# A nanobody at the helical surface of NifW

A lone tyrosine sits on a loop in an otherwise mostly helical site, among charged side chains and exposed hydrophobic ones. The site belongs to the target, the nitrogenase-stabilizing/protective protein NifW from Shewanella, and the binder is a nanobody of 119 residues.

Target sequence: MEATDTDVLPEHLQTAEDFLDFFKVKYDPEVVQTKRVQLLRLYHGVLERYDPPLTLEHYRKAVRIAYGSIKLGQELAFADMGCGTCSGCDV

Starting binder: ELQLVESGGGLVQAGGSLTVSCAASGDVPRIILMGWSRQAPGKERELVAEITFDGDTDYADTVKGRFTISRDNAKNTLYLQMNSLKPEDTAMYYCAALKQTFESPERHWGQGTQVTVSG

Here is the predicted structure of the unmutated complex.
């Protein structure tokens, strides 16, 4: 069950992992650890698009989009390395 | 470079329908979300609707049930179907995209298309 029906963001949520866990967003911990600054920048960039007062749904979407965008960026960078896919790099 | 070009605005009577479009070109694969914002004279620009790269949508409370955002990935075109239009929907409608960069995400705007609801 998604825990998205509360009106108040718990005050003890401090890290990106806390937010991802609270909103039940599946994530790879290594990605969050290695891309923490970029994740936070994306999170704030998305959140700035919403009109105050911010709701739990706004926070949920911001963290979900920020993480999903990090994953998208990894796929784009992989495609730019001239290989395209691991199956194409048989050297 | 990423470019956004709106079209489809015009004059429509209250209760009517209108579709506005936004064609995206340039660095499209790096777009992480697109949306529509609107600005009426003397008011602040407000978010109307958005759609993520994976298809999740969100709407302002004032348009829920009346407006539908969609995207045609083959044409790189964003749409906003506006039904049951009211005079308070009168505004300049701007297409916006949030583009992922190495540093910080970049907001890109189109020049806007005017929607006027009379009646």
């Amino acid at each position: 069950m998604e825990a998205t029906d509360t009106d108040v963001l718990p005050e003890h949520l401090q890290t990106a992992e806390d937010f991802l866990d609270f909103f039940k967003v599946k994530y790879d911990p290594e990605v969050v650890q290695t891309k923490r600054v970029q994740l936070l920048r994306l999170y704030h960039g998305v959140l700035e698009r919403y009109d105050p007062p911010l709701t739990l749904e706004h926070y949920r979407k911001a963290v979900r989009i920020a993480y999903g965008s990090i994953k998208l960026g990894q796929e784009l960078a992989f495609a730019d390395m001239g290989c395209g896919t691991c199956s194409g790099c048989d050297v | 470079e990423l470019q956004l070009v709106e079209s489809g605005g015009g004059l429509v009577q209250a209760g009517g329908s209108l579709t506005v479009s936004c064609a995206a070109s340039g660095d499209v694969p790096r777009i992480i979300l697109m949306g529509w914002s609107r600005q009426a004279p003397g008011k602040e620009r407000e978010l109307v609707a958005e759609i993520t790269f994976d298809g999740d949508t969100d709407y302002a409370d004032t348009v829920k049930g009346r407006f539908t955002i969609s995207r045609d990935n083959a044409k790189n075109t964003l749409y906003l179907q506006m039904n049951s239009l009211k005079p308070e929907d009168t505004a300049m409608y701007y297409c916006a995209a949030l583009k992922q960069t190495f540093e910080s995400p970049e907001r890109h705007w189109g020049q806007g298309t005017q929607v006027t609801v009379s009646g």

All structures and binding effects here come from computation, not measurement. Residues are numbered sequentially along each chain, rather than by an antibody convention. Each variant is made from, and compared with, the current lead, meaning the best design so far. At first that is the starting binder, which has no reliable modelled position on NifW.

## The three binding loops

How does R107Y, which replaces a CDR3 arginine that has no assignable partner, alter the interaction with the target?

Prediction: The interaction is diminished. Trading a positive charge for an aromatic ring leaves the binder's placement uncertain, so no contact explains the loss.

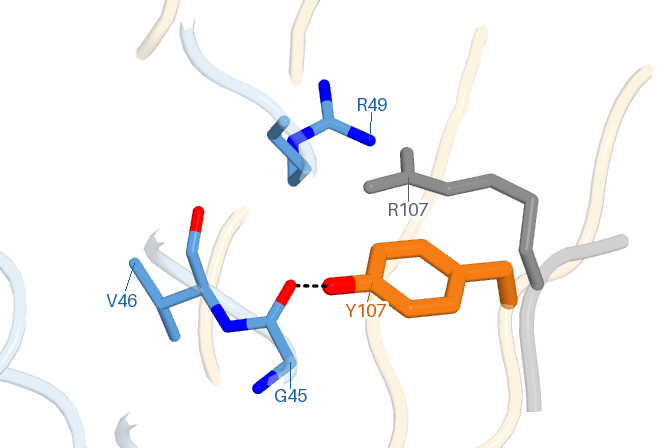
R107Y beside target G45, V46 and R49, with the old side chain in gray, the new one in orange and target residues in blue. Here and below, any dashes link polar atoms that lie close in one sampled model; some don't hold up in repeat predictions, and the text doesn't count them.

What is the effect of R30A in CDR1 together with S104I in CDR3, where neither old residue has a dependable contact?

Prediction: Unfavourable; binding suffers. The binder still lacks a settled position, and the cost of removing the arginine cannot be separated from that of adding the isoleucine.

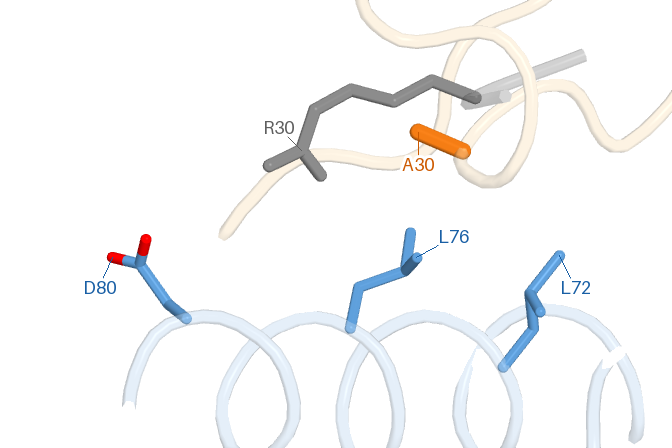
R30A with target L72, L76 and D80.

Do F53S in CDR2 and T101K in CDR3, also at positions with unknown partners, compromise binding?

Prediction: Yes, binding is compromised. Either the lost aromatic surface or the added positive charge could be responsible, but the modelled complex is too uncertain to tell.

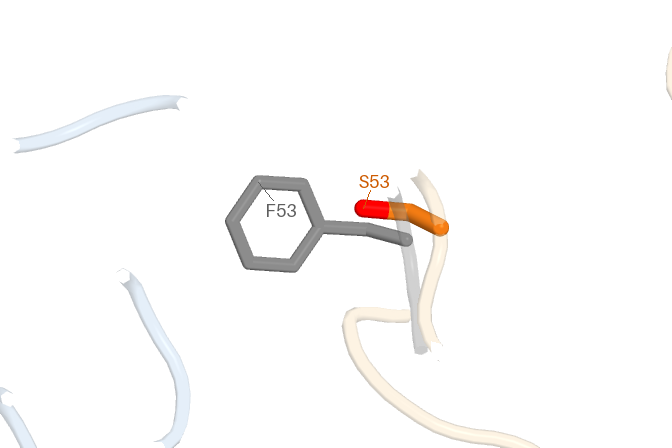
F53S, with the old binder laid onto the new pose and no target residue near enough to draw.

How would you describe the impact of E103S, which swaps a CDR3 glutamate of undetermined contacts for a short, neutral side chain?

Prediction: Negative, most likely. No trustworthy arrangement emerges. An acid could be useful against a site rich in arginines, though that is only an inference from chemistry.

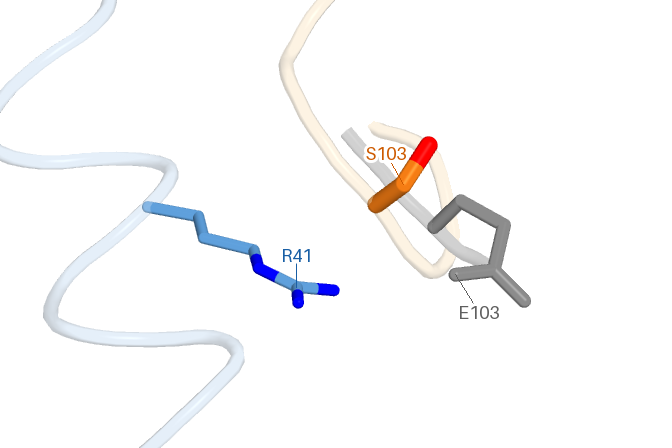
E103S with target R41.

How does F53G alone, stripping the side chain from the still unplaced CDR2 phenylalanine, alter the interaction?

Prediction: The interaction is weakened, and its geometry remains unresolved. Both variants that shrink this residue fare worse, which may mean that a large side chain is useful here.

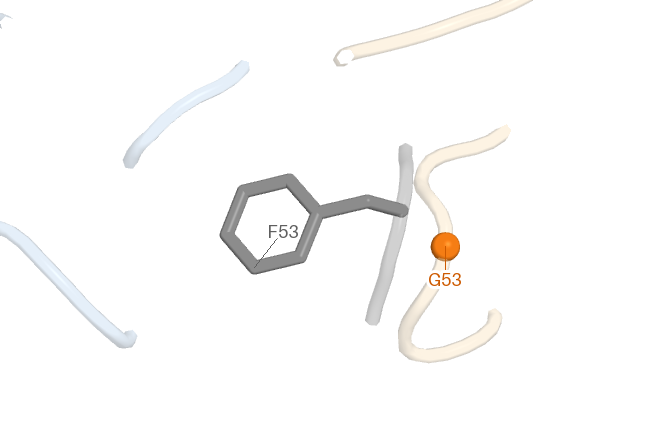
F53G, with the old binder overlaid on the new pose and no target residue within drawing distance.

## CDR3 and its neighbouring loops

What does L98I, at a CDR3 leucine with no established partner, do to binding?

Prediction: The effect is unfavourable. Isoleucine is the same size but branches closer to the backbone, so shape may matter, although there is no dependable complex to confirm it.

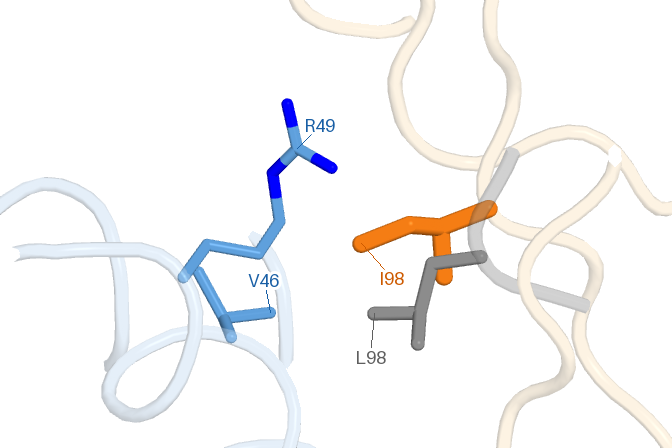
L98I with target V46 and R49.

Does L33D, which turns a CDR1 leucine of uncertain contacts into an acid, compromise binding?

Prediction: Yes, it does. The binder again finds no clear position. Aspartate is costly to bury and offers little hydrophobic surface, either of which could account for the decline.

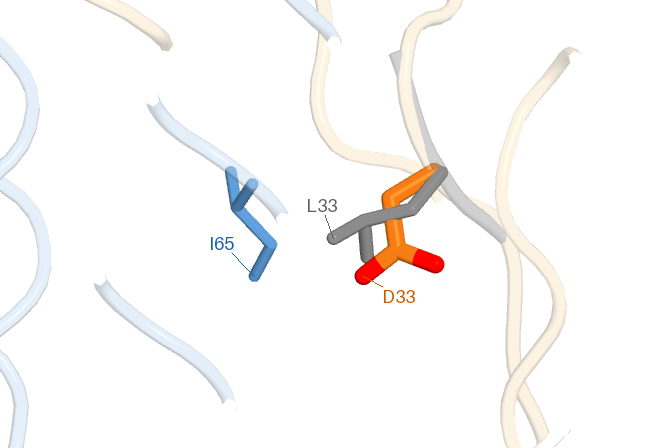
L33D with target I65, the old binder laid onto the new pose.

What is the impact of P105Q, at a CDR3 proline whose partners are likewise undefined?

Prediction: Probably negative. Proline restricts the backbone, so glutamine may loosen the loop, but the placement stays too doubtful to support a contact-based explanation.

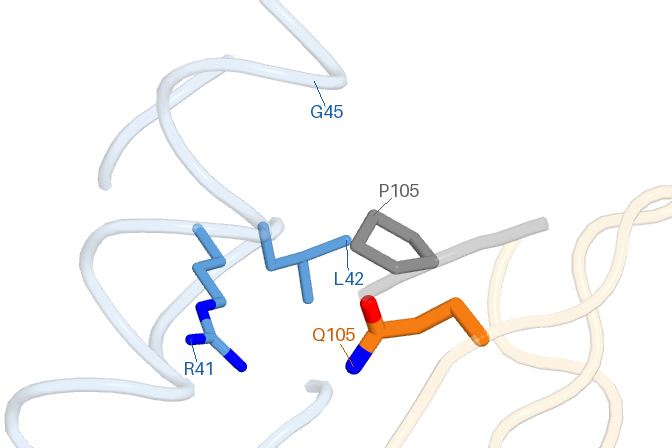
P105Q with target R41, L42 and G45.

How does Q100S, shortening a CDR3 glutamine with no known contact, change the interaction?

Prediction: The interaction is diminished. The smaller polar residue brings no reliable docking and no evident reason for the drop. The starting binder remains the current lead.

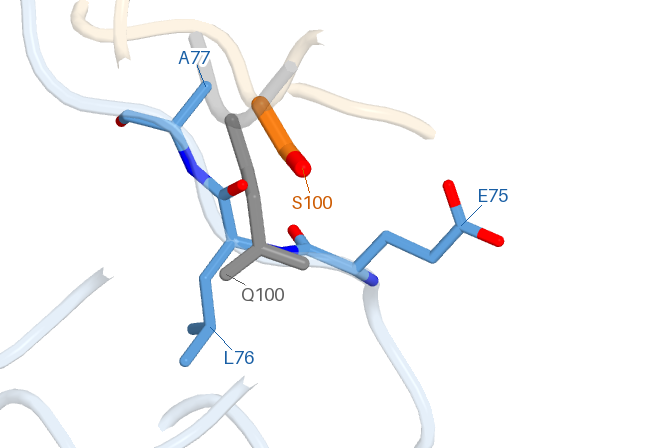
Q100S with target E75, L76 and A77, the old binder superposed on the new pose.

What is the effect of F53Y together with Q100L, replacing the same unplaced phenylalanine and glutamine?

Prediction: Strongly favourable; binding improves greatly and the binder takes a defined position. Its Y53 donates a hydrogen bond to the backbone of target G68 and lies against G68 and L72, while its L100 meets target L42. The new hydroxyl and the hydrophobic leucine both plausibly help, but neither edit can be credited alone. Both are carried into the current lead.

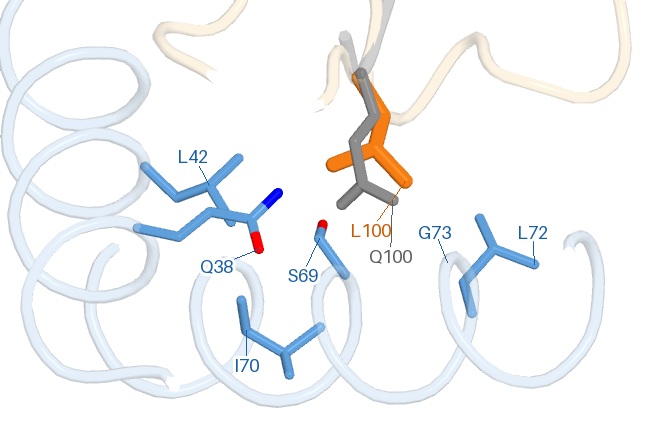
Q100L with target Q38, L42, S69, I70, L72 and G73.

Does T101G compromise binding, given that binder T101 makes a backbone hydrogen bond to target Q38?

Prediction: It doesn't; it strengthens it. G101 keeps no lasting contact, but binder L100 now reaches target L72, and binder E103 gains a salt bridge and a backbone hydrogen bond with target R41. Glycine's flexibility probably lets its CDR3 neighbours settle more closely. The edit is kept.

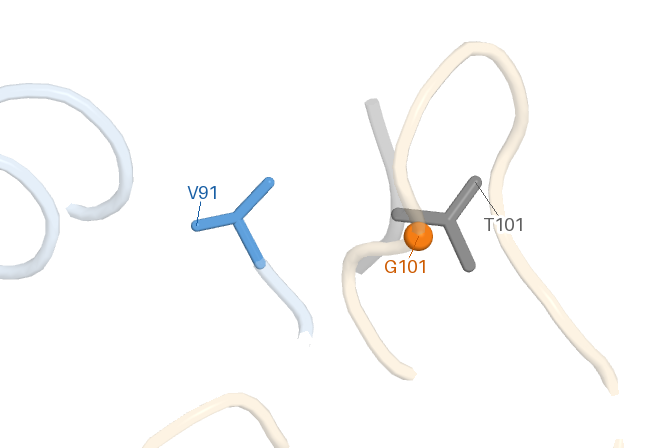
T101G with target V91.

Binder T57 in CDR2 only grazes target K61, while binder L100 rests against target L42, S69 and L72. How would you describe the impact of T57I with L100V?

Prediction: Severely negative, most likely. The binder loses its defined position altogether. Valine may be too short to span the gap between target L42 and L72, though T57I could share the blame.

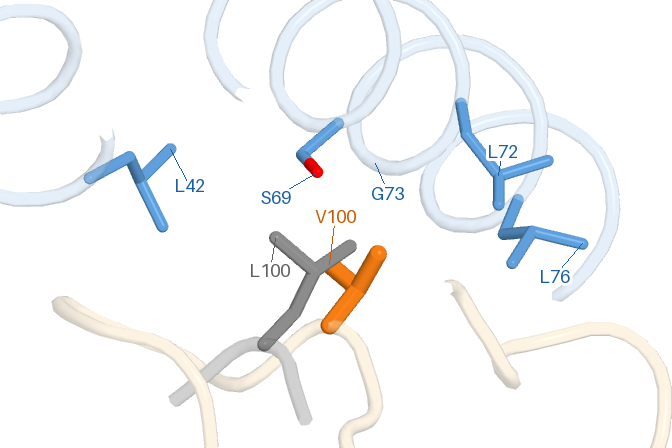
L100V with target L42, S69, L72, G73 and L76.

## CDR1 and CDR2

How does P29S alter the interaction, when this CDR1 proline merely brushes target L72 and L76?

Prediction: The interaction is greatly diminished. S29 has no stable partner, binder R30 loses target L76 and its salt bridge to D80, and binder L100 leaves target L42. New contacts from binder I32 to target L42 and from binder Y53 to target S69 do not compensate. The proline probably matters by holding the loop in shape.

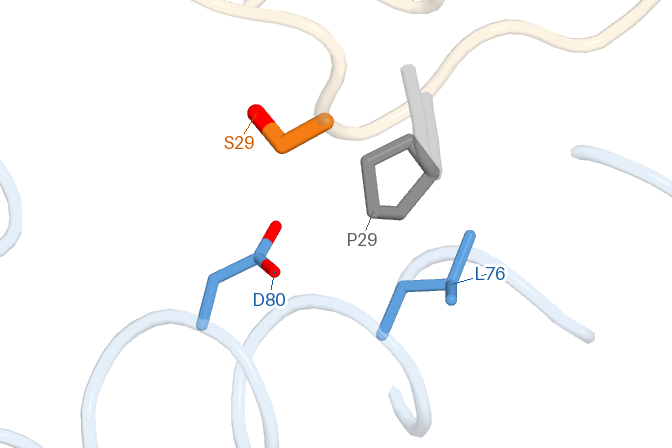
P29S with target L76 and D80.

Binder T52 in CDR2 sits against target I65, and binder F102 in CDR3 has no persistent contact. What is the effect of T52V with F102D?

Prediction: Favourable; binding improves, even though binder R30 loses its salt bridge to target D80. V52 stays against I65, and D102 remains unengaged. Valine replaces threonine's hydroxyl with a methyl group, which should suit a hydrophobic partner, while aspartate may suit a position left in water. Their contributions are not separated, and both join the current lead.

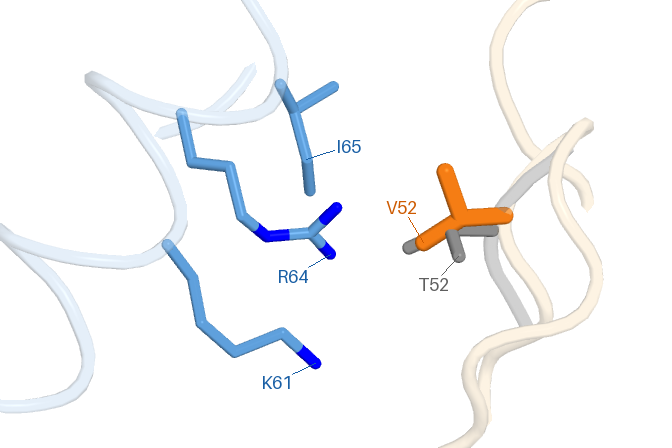
T52V with target K61, R64 and I65.

Does G35T compromise binding, at a CDR1 glycine in only glancing contact with target R49?

Prediction: No, binding is about the same. Threonine also just skims R49, so there seems to be room for it but little to gain. The current lead keeps its glycine.

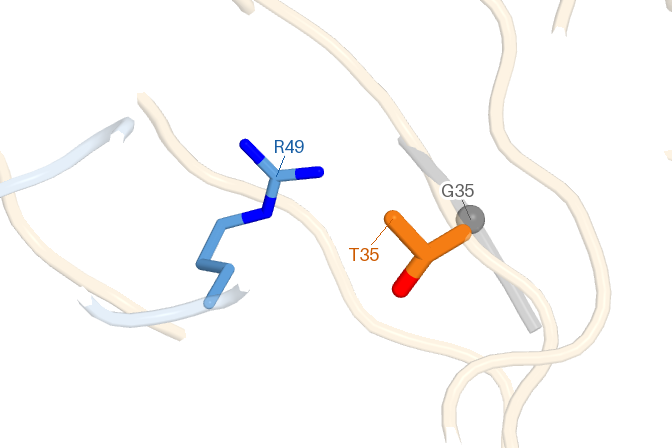
G35T with target R49.

## The charged residues of the site

Binder D56 forms a salt bridge with target R64, and binder P105 lies against target R41 and L42. What is the impact of D56G with P105R?

Prediction: Very negative, most likely. Neither new residue holds a contact. Binder E50 also loses its salt bridge to target K61, and binder E103 loses its backbone hydrogen bond to target R41 while picking up L42. Removing an acid and adding an arginine probably both suit this largely basic surface poorly, and losing the proline may reshape CDR3.

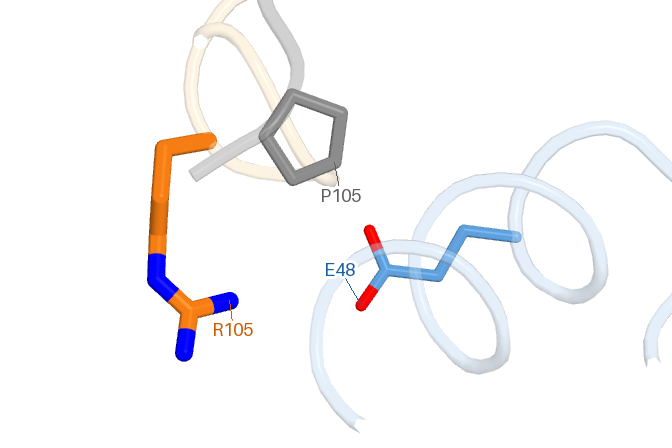
P105R with target E48, the old binder laid onto the new pose.

How does R107W alter the interaction, now that binder R107 forms a salt bridge with target E48?

Prediction: The interaction is diminished. W107 hydrogen-bonds to the backbone of target G45 and leans on R49, and binder R30 regains target D80. However, the E48 bridge is gone, binder L33 loses target R49 and I65, and binder E50 loses its salt bridge to R49. The bulky ring appears to make its contacts at the expense of those already around R49.

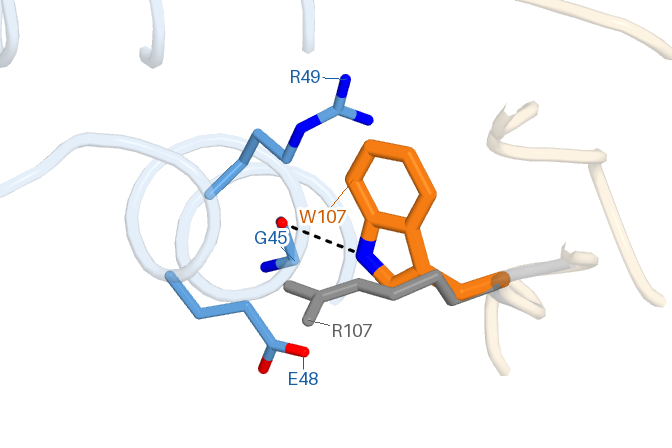
R107W with target G45, E48 and R49.

## The target helix around I65 and L72

What is the effect of V52L, which enlarges the binder valine resting on target I65?

Prediction: Strongly unfavourable; binding suffers badly. L52 still touches I65, but binder R30 loses target L76 and binder L33 loses target V46. The longer side chain may wedge the two surfaces apart, disturbing contacts well beyond its own.

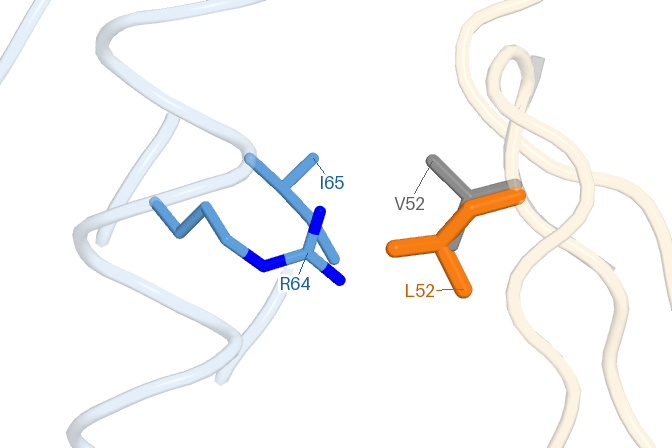
V52L with target R64 and I65.

Binder D56 pairs with target R64, and binder L100 nestles among target L42, S69 and L72. Do D56Y and L100G compromise binding?

Prediction: Yes, severely. Y56 lies against target K61 but cannot replace the salt bridge, G100 scarcely reaches target L42, and binder R30 loses target L76. The lost charge pair and the missing hydrophobic side chain are both plausible causes, and this variant does not distinguish them.

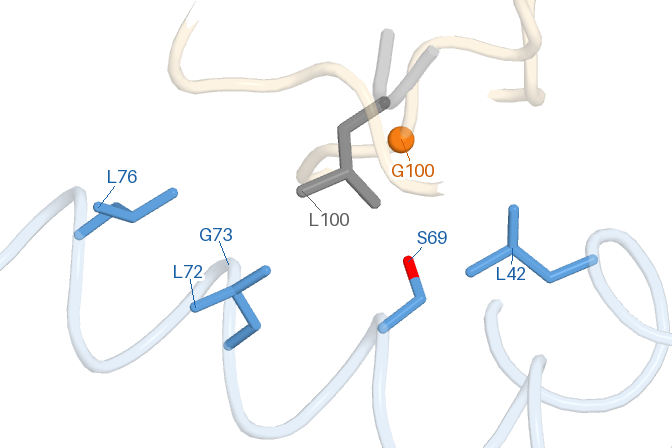
L100G with target L42, S69, L72, G73 and L76.

## The whole interface

The best design overall carries F53Y, Q100L, T101G, T52V and F102D. It is predicted to bind far better than the starting binder, and its interface is modelled with confidence.

Final binder: ELQLVESGGGLVQAGGSLTVSCAASGDVPRIILMGWSRQAPGKERELVAEIVYDGDTDYADTVKGRFTISRDNAKNTLYLQMNSLKPEDTAMYYCAALKLGDESPERHWGQGTQVTVSG

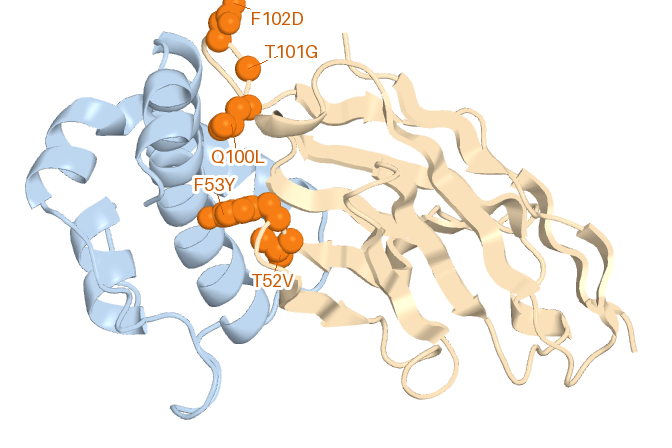
The final complex, with the target in pale blue, the binder in pale orange and side chains that differ from the start as orange spheres.

What does NifW want from a binder?

The predictions favour a hydrophobic centre with closely fitted side chains. Binder L100 spans target L42, S69 and L72, and binder Y53 offers a ring to target G68 and L72 and a hydroxyl to the G68 backbone. Binder V52 supplies a compact partner for target I65. Binder L33 and L98 cover target V46 and R49, and binder R30 lies along target L76.

Around that centre, they favour complementary charges, mostly acids. Binder E50 pairs with target R49 and K61, binder D54 and D56 with target R64, binder D58 with target K61, and binder E103 with target R41. Binder R107 answers the target's acidic E48. The site's lone tyrosine, target Y50, is met by binder E50 and framework L47. The roles of binder L47, E50, D54 and D58 rest on the modelled structure alone, since no variant edits them.

For loop shape, the predictions favour proline at binder positions 29 and 105 and glycine at 101. They disfavour leucine at 52, an acid at 33, isoleucine at 98, serine at 103 and an aromatic ring at 107, as well as the variants that shrink 53 or 100 or remove the acid at 56. Above all, they favour preserving the fit of the whole surface, because a side chain that gains a contact of its own can still dislodge others across the interface.